# Changing an antibody interface, residue by residue

Our target is the lichenan-specific phosphotransferase enzyme IIA component from Clostridium.

Target sequence: MEETVLNLIMHTGEARMYAAEAISSAKSNDYIKAKKLIQKANEELGYAHNSQSSIIQGEKEKENNEISLLLMHGEDHLMTVMLFIDIAREIVEVYEKFSNI

Starting antibody Fv, numbered sequentially along each chain: VH: EVQLLESGGGVVQPGGSLRLSCAASGFTFSKVTMNWVRQAPGRGLEWVSAIQYKYGATYYADSVKGRFTISRDNSKNTLYLQMNSLRAEDTAVYYCAKARETDSPFPWQAAIDYWGQGTLVTVSS VL: DIVMTQSPLSLPVTPGEPASISCRSSQSLLHLDGKTYLDWYLQKPGQSPQLLIYLASDRASGVPDRFSGSGSGTDFTLKISRVEAEDVGVYYCMQTVHVPKTFGQGTRLEIK

Predicted starting complex, target first:
Amino acid sequence: MEETVLNLIMHTGEARMYAAEAISSAKSNDYIKAKKLIQKANEELGYAHNSQSSIIQGEKEKENNEISLLLMHGEDHLMTVMLFIDIAREIVEVYEKFSNI
Amino acid sequence: EVQLLESGGGVVQPGGSLRLSCAASGFTFSKVTMNWVRQAPGRGLEWVSAIQYKYGATYYADSVKGRFTISRDNSKNTLYLQMNSLRAEDTAVYYCAKARETDSPFPWQAAIDYWGQGTLVTVSS
Amino acid sequence: DIVMTQSPLSLPVTPGEPASISCRSSQSLLHLDGKTYLDWYLQKPGQSPQLLIYLASDRASGVPDRFSGSGSGTDFTLKISRVEAEDVGVYYCMQTVHVPKTFGQGTRLEIK
């Protein structure tokens, strides 16, 4: 359980970091790198999802209310980072379009 | 009518490389996750790789990580699989496989609804 | 990796009789969205696989209603209410809840 929660936090954190770096790369006119970083961010979300599914299975088997709070927190992290990646992608597109003016 | 046409299979020595292509038509290629699935002669199905339509995230089976690279070109409606450092155990029919279109925030999970005819890859001395 | 285990591995049937194939997963296939990501495929002799059932119980387009899927959690069943000669082939279950996606080992259905 503790290792699974740590993996969830790690993967969502890495996804967020890649998305932030993508914005920075777009600010520096490196749009190829920016798009690659968005791809990496989304890949980390897939692995974060594996960790959350394992927590859900553990909760059903143990029926532990403490694990219910962890599931809510993990879901909030996933949804927040998913939104951030979507916004970062739009920001990268905006910088790229301005570079063509 | 959905069509998936694989090409690029053949015979190659161990350690060699091949690039598979899959030409797609009859659906909006840019909105679906694409997969490669393989089947060794006389054996069951093994998922190899997927590339999501959203942001191009890629995933691999452990048996091919670091050796295979999945990619797509939405302007040509084409899926690719670059296979390097090939081994005898990579000998299989390789299927191009299309996932269902979905609005899920996790498009990874959509079922495969169409399969190509497959292309044979043989890795032998 | 989620291990998918099918039984039986070989299933001889008399035409017109029902058939049942079991699939068990090493972990729950229930996703937080409330859906169960278990799919069934049929590979007829000499053909590519085709989708029969997705989301544990939803029939794919064009699949006859004699095919039905059921189950939840880790235990799943594909039923054929009345087997026909065209149903011969290898049936696979697959999970898509985790990376990597994984198939069961297959169940060969044959007419005796």
């Amino acid at each position: 359980m503790e290792e699974t929660v740590l993996n969830l936090i790690m993967h969502t954190g890495e996804a967020r970091m890649y998305a932030a770096e993508a914005i920075s790369s777009a600010k520096s006119n490196d749009y190829i790198k920016a798009k690659k970083l968005i791809q990496k961010a989304n890949e980390e979300l897939g692995y974060a999802h594996n960790s959350q599914s394992s927590i859900i299975q553990g909760e059903k088997e143990k029926e532990n209310n403490e694990i219910s709070l962890l599931l809510m927190h993990g879901e909030d992290h996933l949804m927040t980072v998913m939104l951030f990646i979507d916004i970062a992608r739009e920001i990268v597109e905006v910088y790229e379009k301005f570079s063509n003016i | 009518e959905v069509q998936l046409l694989e090409s690029g299979g053949g015979v190659v020595q161990p350690g060699g490389s091949l690039r598979l292509s899959c030409a797609a038509s009859g659906f909006t290629f840019s909105k679906v996750t694409m997969n490669w699935v393989r089947q060794a002669p006389g054996r069951g199905l093994e998922w190899v790789s997927a590339i999501q339509y959203k942001y191009g995230a890629t995933y691999y089976a452990d048996s091919v990580k670091g050796r295979f690279t999945i990619s797509r070109d939405n302007s040509k409606n084409t899926l690719y699989l670059q296979m390097n450092s090939l081994r005898a155990e990579d000998t299989a029919v390789y299927y191009c496989a299309k996932a269902r279109e979905t609005d899920s925030p996790f498009p990874w999970q959509a079922a495969i609804d169409y399969w190509g005819q497959g292309t044979l890859v043989t890795v032998s001395s | 990796d989620i291990v998918m285990t099918q039984s039986p591995l070989s299933l001889p049937v008399t035409p017109g009789e029902p058939a049942s194939i079991s699939c068990r997963s090493s972990q729950s296939l229930l996703h937080l969205d409330g859906k169960t990501y278990l799919d069934w495929y049929l590979q007829k002799p000499g053909q590519s696989p085709q989708l029969l059932i997705y989301l544990a119980s939803d029939r794919a387009s064009g699949v006859p209603d004699r095919f039905s899927g059921s189950g939840s959690g880790t235990d799943f069943t594909l039923k054929i209410s009345r087997v026909e000669a065209e149903d011969v082939g290898v049936y696979y279950c697959m999970q898509t809840v985790h990376v990597p996606k994984t198939f069961g080992q297959g169940t060969r259905l044959e007419i005796k």

All structures and binding effects here are computed, and only experiments could confirm them.

## Heavy tyrosine 59 to valine

We begin with heavy tyrosine 59 to valine, and the prediction is reduced binding. From CDR-H2, the tyrosine lies against target Glu43, Gly46 and Tyr47 and hydrogen-bonds to the backbone of Asn42 and Glu43. Valine gives no reliable pose, plausibly because it lacks both the reach and the hydroxyl.

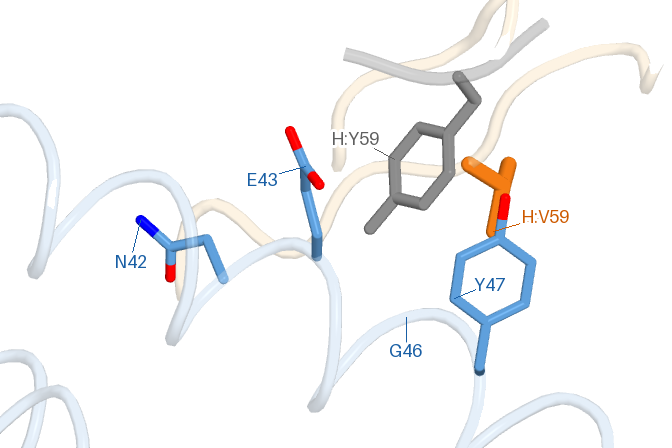
Heavy tyrosine 59 (gray) to valine (orange), with target Asn42, Glu43, Gly46 and Tyr47 (blue). In every panel, a dashed line is a polar contact in that particular model; the text goes by what most predictions agree on, which may be fewer bonds.

## Heavy tyrosine 55 to phenylalanine

Change heavy tyrosine 55 to phenylalanine, and binding is expected to suffer. This CDR-H2 tyrosine touches target Ile38, Asn42, Ile85, Asp86 and Arg89, and hydrogen-bonds to Asp86. Removing just its hydroxyl leaves the pose uncertain, suggesting that the bond matters.

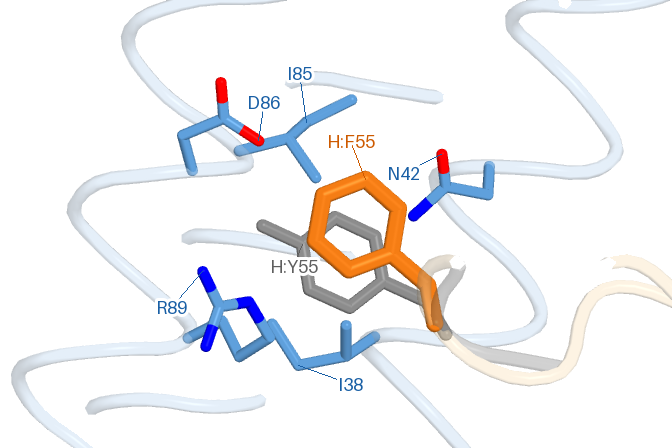
Heavy tyrosine 55 to phenylalanine, with target Ile38, Asn42, Ile85, Asp86 and Arg89.

## Heavy tyrosine 55 to valine

Heavy tyrosine 55 to valine falls below the baseline, our best design so far, in predicted binding. No dependable pose emerges. Valine presumably can neither span target Ile38 and Ile85 nor bond to Asp86.

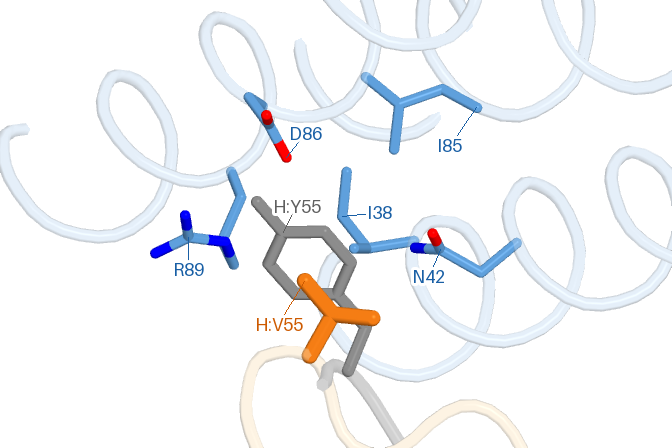
Heavy tyrosine 55 to valine, with target Ile38, Asn42, Ile85, Asp86 and Arg89.

## Heavy glycine 56 to aspartate

For heavy glycine 56 to aspartate, the prediction is enhanced binding. Both residues make the same backbone hydrogen bond to target Gln39, so contacts don't explain the gain. Perhaps aspartate steadies CDR-H2, since glycine is so flexible. This becomes our baseline.

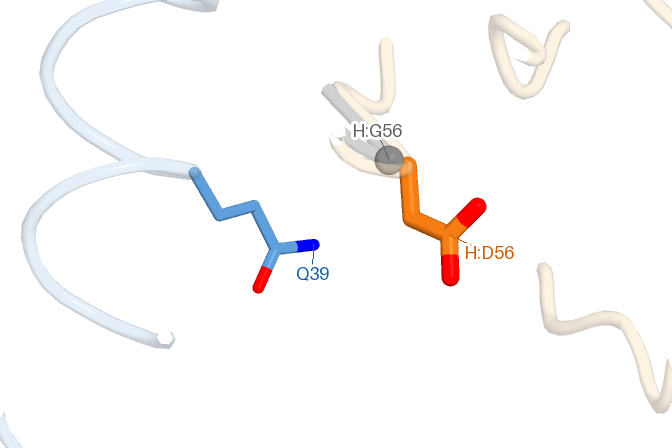
Heavy glycine 56 to aspartate, with target Gln39.

## Heavy tyrosine 55 to proline

With heavy tyrosine 55 changed to proline, modelled binding is severely compromised. We get no trustworthy pose. Proline gives up the ring and the hydroxyl that bonds to target Asp86, and may also distort the loop.

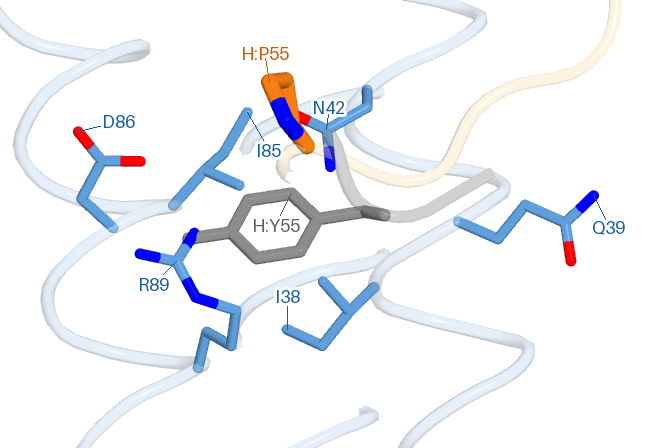
Heavy tyrosine 55 to proline, with target Ile38, Gln39, Asn42, Ile85, Asp86 and Arg89.

## Heavy alanine 57 to arginine, heavy phenylalanine 106 to tyrosine

Heavy alanine 57 to arginine with heavy phenylalanine 106 to tyrosine puts predicted binding far below the baseline. The alanine nestles against target Asn42 and Glu43, while the phenylalanine, in CDR-H3, meets target His49, Leu78 and Met82. The variant cannot be placed reliably. Arginine may crowd its site, or the new hydroxyl may sit poorly among nonpolar neighbors.

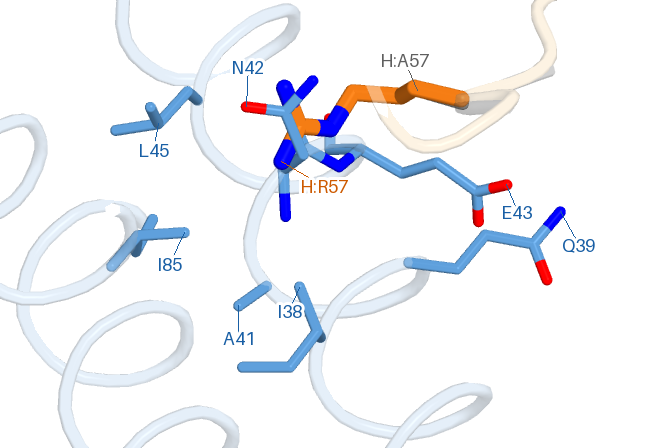
Heavy alanine 57 to arginine, overlaid on the earlier pose, near target Asn42 and Glu43.

## Heavy aspartate 56 to histidine, heavy threonine 58 to aspartate

Next come heavy aspartate 56 to histidine and heavy threonine 58 to aspartate, predicted to reduce binding sharply. In the baseline, the aspartate's backbone bonds to target Gln39, and the threonine bonds to target Glu43 through both backbone and side chain. The new pose is unresolved. A carboxylate beside Glu43 could be repelled, although we can't separate the changes.

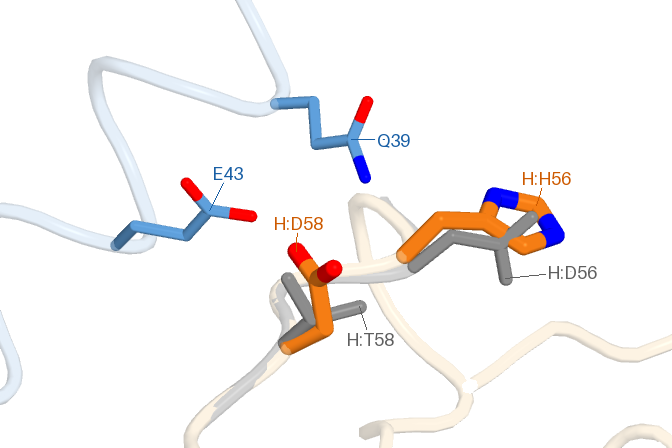
Heavy aspartate 56 to histidine and threonine 58 to aspartate, overlaid on the earlier pose, with target Gln39 and Glu43.

## Heavy tyrosine 59 to arginine

If we change heavy tyrosine 59 to arginine, we expect much weaker binding, and no convincing pose appears. Arginine has length and hydrogen-bond donors, yet, like valine, lacks an aromatic ring. That flat ring seems to suit the helix surface at target Gly46 and Tyr47.

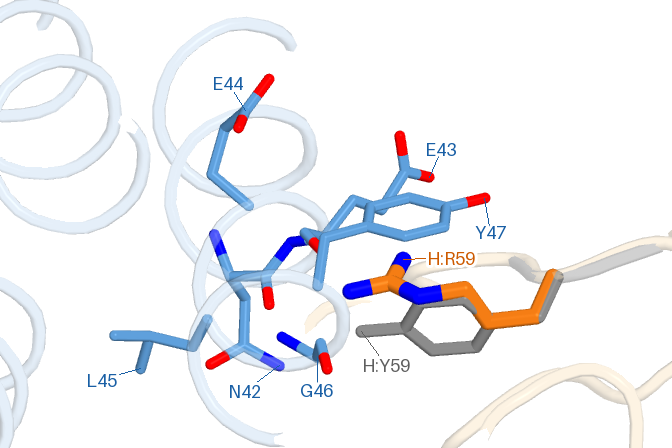
Heavy tyrosine 59 to arginine, overlaid on the earlier pose, with target Asn42 through Tyr47.

## Heavy threonine 33 to serine, light valine 97 to leucine

Heavy threonine 33 to serine with light valine 97 to leucine lifts predicted binding far above the baseline. Heavy position 33, in CDR-H1, has no lasting target contact either way. In CDR-L3, valine only grazes target His49, Asn50 and Ser53, whereas the longer leucine settles against Ser53.

Nearby, light His98 gains a hydrogen bond to target Ser53 and light Val99 reaches target Gly46, while heavy Gln52 loses its bond to target Asn42. A snugger CDR-L3 may explain the gain, but neither change is tested alone. We carry both forward.

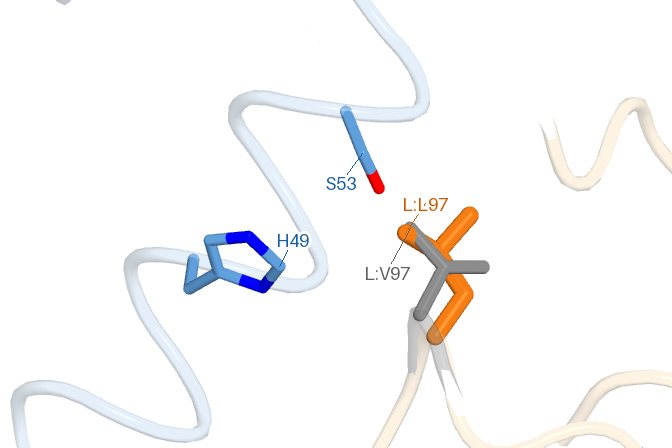
Light valine 97 to leucine, with target His49 and Ser53.

## Heavy alanine 57 to isoleucine, heavy tyrosine 59 to glutamine

For heavy alanine 57 to isoleucine plus heavy tyrosine 59 to glutamine, the prediction is greatly reduced binding. The pose is uncertain, and either change could be responsible: isoleucine adds bulk against target Asn42 and Glu43, while glutamine removes the ring from target Gly46 and Tyr47.

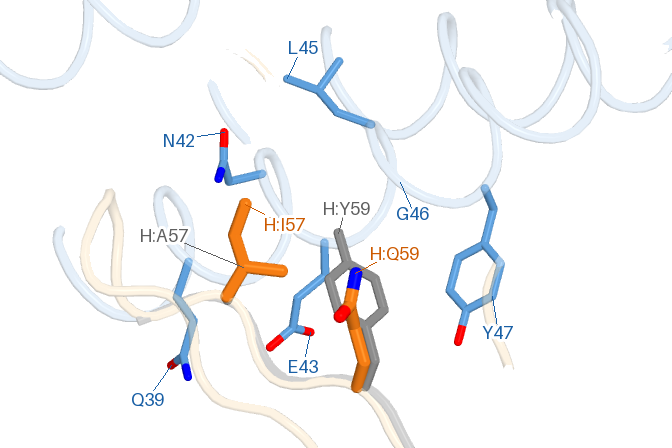
Heavy alanine 57 to isoleucine and tyrosine 59 to glutamine, overlaid on the earlier pose, near target Asn42, Glu43, Gly46 and Tyr47.

## Heavy aspartate 113 to glutamate

Change heavy aspartate 113 to glutamate, and modelled binding is essentially untouched. This CDR-H3 position keeps its charge and engages the target in neither form. Light His31 and Leu97 lose their packing with target His49 and Ser53, respectively, at no evident cost. We keep aspartate.

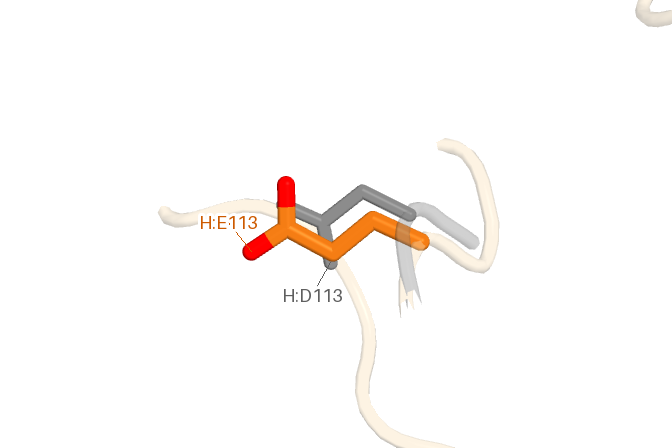
Heavy aspartate 113 to glutamate, with no target residue close enough to show.

## Heavy tyrosine 55 to glycine

Heavy tyrosine 55 to glycine lands far below the baseline in predicted binding, without a credible pose. No side chain remains to cover target Ile38 and Ile85 or bond to Asp86. Our replacements here suggest that ring and hydroxyl work together.

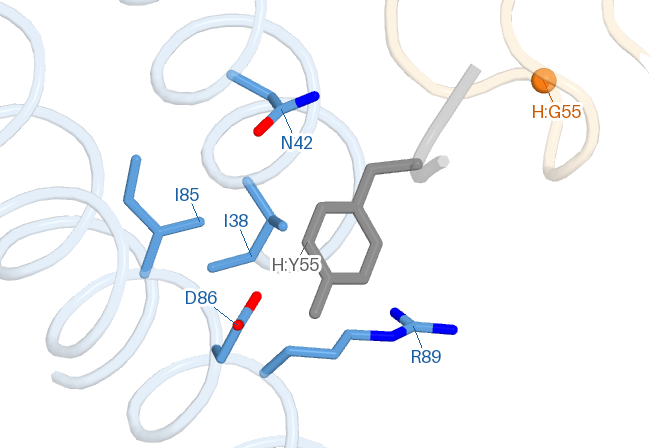
Heavy tyrosine 55 to glycine, overlaid on the earlier pose, with target Ile38, Asn42, Ile85, Asp86 and Arg89.

## Heavy alanine 57 to histidine, heavy proline 105 to isoleucine

Now take heavy alanine 57 to histidine with heavy proline 105 to isoleucine: the prediction is much poorer binding. No reliable pose is found. Histidine may be too large beside target Asn42 and Glu43, and losing the proline, which touches target Met82, could reshape CDR-H3.

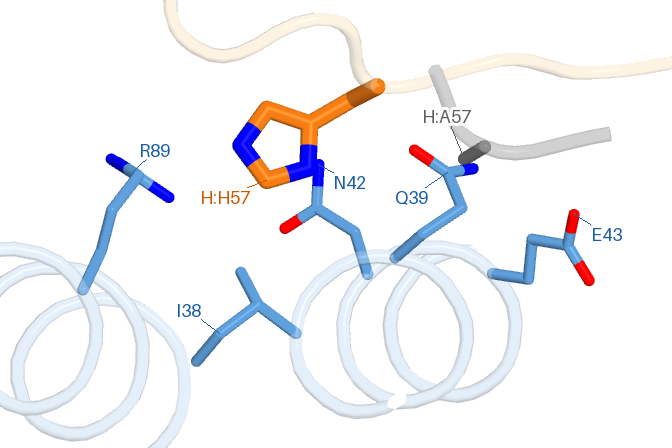
Heavy alanine 57 to histidine, with target Ile38, Gln39, Asn42, Glu43 and Arg89.

## Heavy alanine 57 to leucine

With heavy alanine 57 changed to leucine, binding is expected to weaken greatly. The pose is again uncertain, and this time the position is isolated. Alanine's methyl group seems to fill the space against target Asn42 and Glu43, consistent with every larger residue we have seen here.

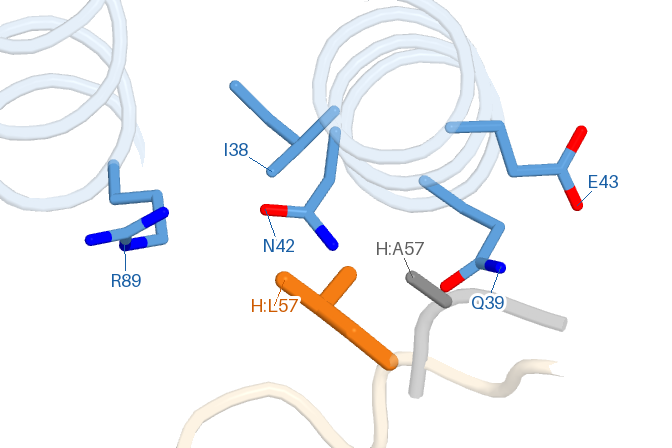
Heavy alanine 57 to leucine, with target Ile38, Gln39, Asn42, Glu43 and Arg89.

## Light histidine 98 to arginine

Light histidine 98 to arginine sits below the baseline in predicted binding. Arginine still touches target Asn50 and bonds to its backbone, but loses histidine's hydrogen bond to target Ser53. Light Gln27 also loses its bond to target Ser54, and light Val99 leaves target Gly46. The compact ring probably bridges this site better.

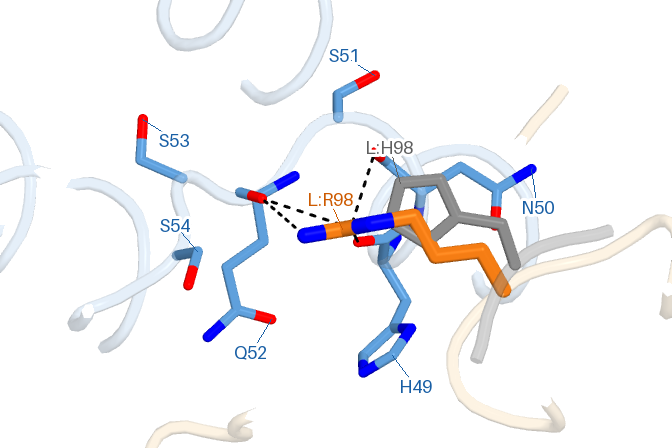
Light histidine 98 to arginine, with target His49 through Ser54.

## Heavy alanine 57 to valine, heavy phenylalanine 106 to tryptophan

For heavy alanine 57 to valine with heavy phenylalanine 106 to tryptophan, the prediction is a steep drop in binding. Valine keeps contact with target Asn42 but loses Glu43, while tryptophan retains target His49 and Met82 and adds Leu45. Heavy Lys65 and light Ser28 gain hydrogen bonds to target Tyr47 and Gln57, respectively, and light Leu32 reaches target Glu75.

However, heavy Lys54 loses its salt bridge to target Asp86 and its backbone bond to target Asn42, and heavy Tyr55 leaves target Ile38. Extra bulk at either position may dislodge CDR-H2, outweighing the new contacts.

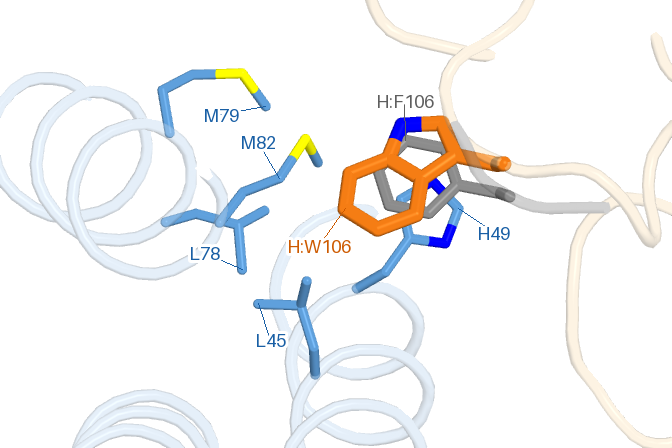
Heavy phenylalanine 106 to tryptophan, with target Leu45, His49, Leu78, Met79 and Met82.

## Light proline 100 to asparagine

If we change light proline 100 to asparagine, modelled binding improves. The CDR-L3 proline makes no persistent target contact, whereas asparagine, whose amide can donate and accept, hydrogen-bonds to target Asn50. That apparently outweighs losing heavy Tyr59's bond to the target Gly46 backbone and light His31's packing with target His49. This is our new baseline.

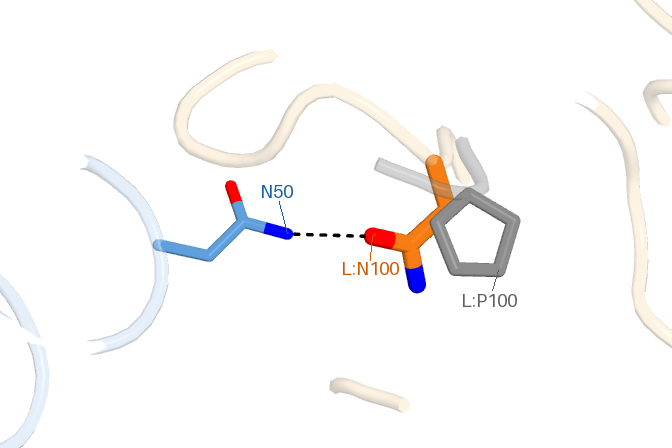
Light proline 100 to asparagine, with target Asn50.

## Heavy tryptophan 108 to serine, light asparagine 100 to lysine

Heavy tryptophan 108 to serine with light asparagine 100 to lysine brings predicted binding below the baseline. The CDR-H3 tryptophan covers target Gly46 and His49, where serine makes no steady contact. Lysine gives up the bond to target Asn50 and merely brushes Tyr47. Heavy Gln109 now meets target His49, but heavy Tyr59 leaves target Gly46 and light His98 loses its bond to target Ser53. Either change could account for the decline.

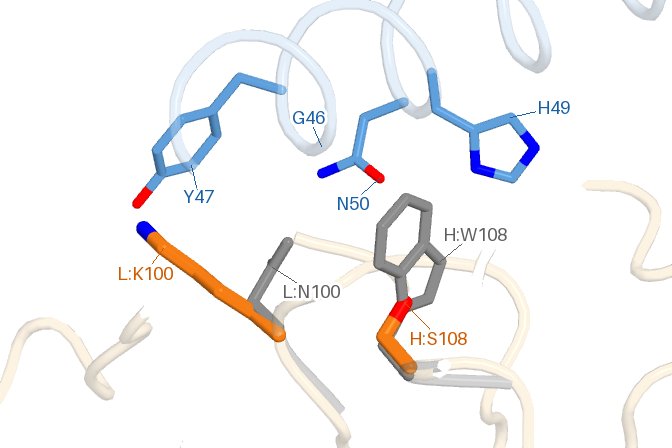
Heavy tryptophan 108 to serine and light asparagine 100 to lysine, with target Gly46, Tyr47, His49 and Asn50.

## What this target wants from a binder

Our best design carries heavy Ser33 and Asp56 with light Leu97 and Asn100. Its predicted binding is far better than at the start, and its modelled interface is confident.

Final sequence: VH: EVQLLESGGGVVQPGGSLRLSCAASGFTFSKVSMNWVRQAPGRGLEWVSAIQYKYDATYYADSVKGRFTISRDNSKNTLYLQMNSLRAEDTAVYYCAKARETDSPFPWQAAIDYWGQGTLVTVSS VL: DIVMTQSPLSLPVTPGEPASISCRSSQSLLHLDGKTYLDWYLQKPGQSPQLLIYLASDRASGVPDRFSGSGSGTDFTLKISRVEAEDVGVYYCMQTLHVNKTFGQGTRLEIK

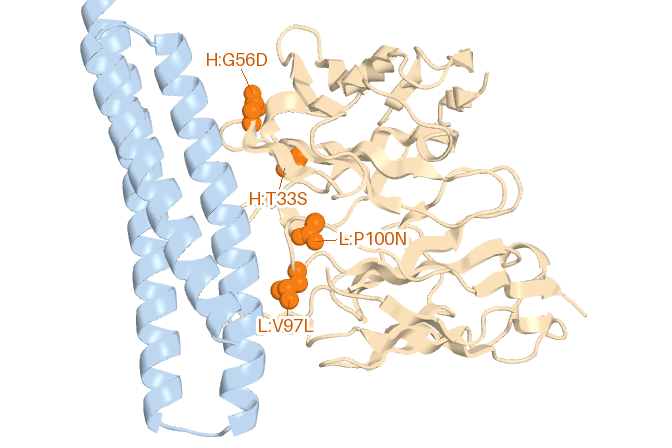
The final complex, with the target pale blue, the binder pale orange and the changed side chains as orange spheres.

In CDR-H2, the predictions favor tyrosines at heavy 55 and 59, each offering a ring to the target's helical surface and a hydroxyl for hydrogen bonding. They prefer aspartate to glycine at heavy 56, and tiny alanine at 57. Heavy Lys54 pairs with target Asp86 and heavy Thr58 with target Glu43, though neither is tested alone.

In CDR-H3, heavy Pro105, Phe106 and Trp108 supply nonpolar surface around target Gly46, His49, Leu78 and Met82. They are changed only in pairs, so their individual importance remains uncertain.

In CDR-L3, the predictions favor compact hydrogen-bonding side chains, light His98 and Asn100, facing target Asn50 and Ser53. They also favor light Leu97 against target Ser53, at least alongside heavy Ser33.

They argue against replacing either tyrosine, enlarging heavy Ala57, putting arginine at light 98, or gaining new contacts at the expense of CDR-H2's hold on target Asn42 and Asp86.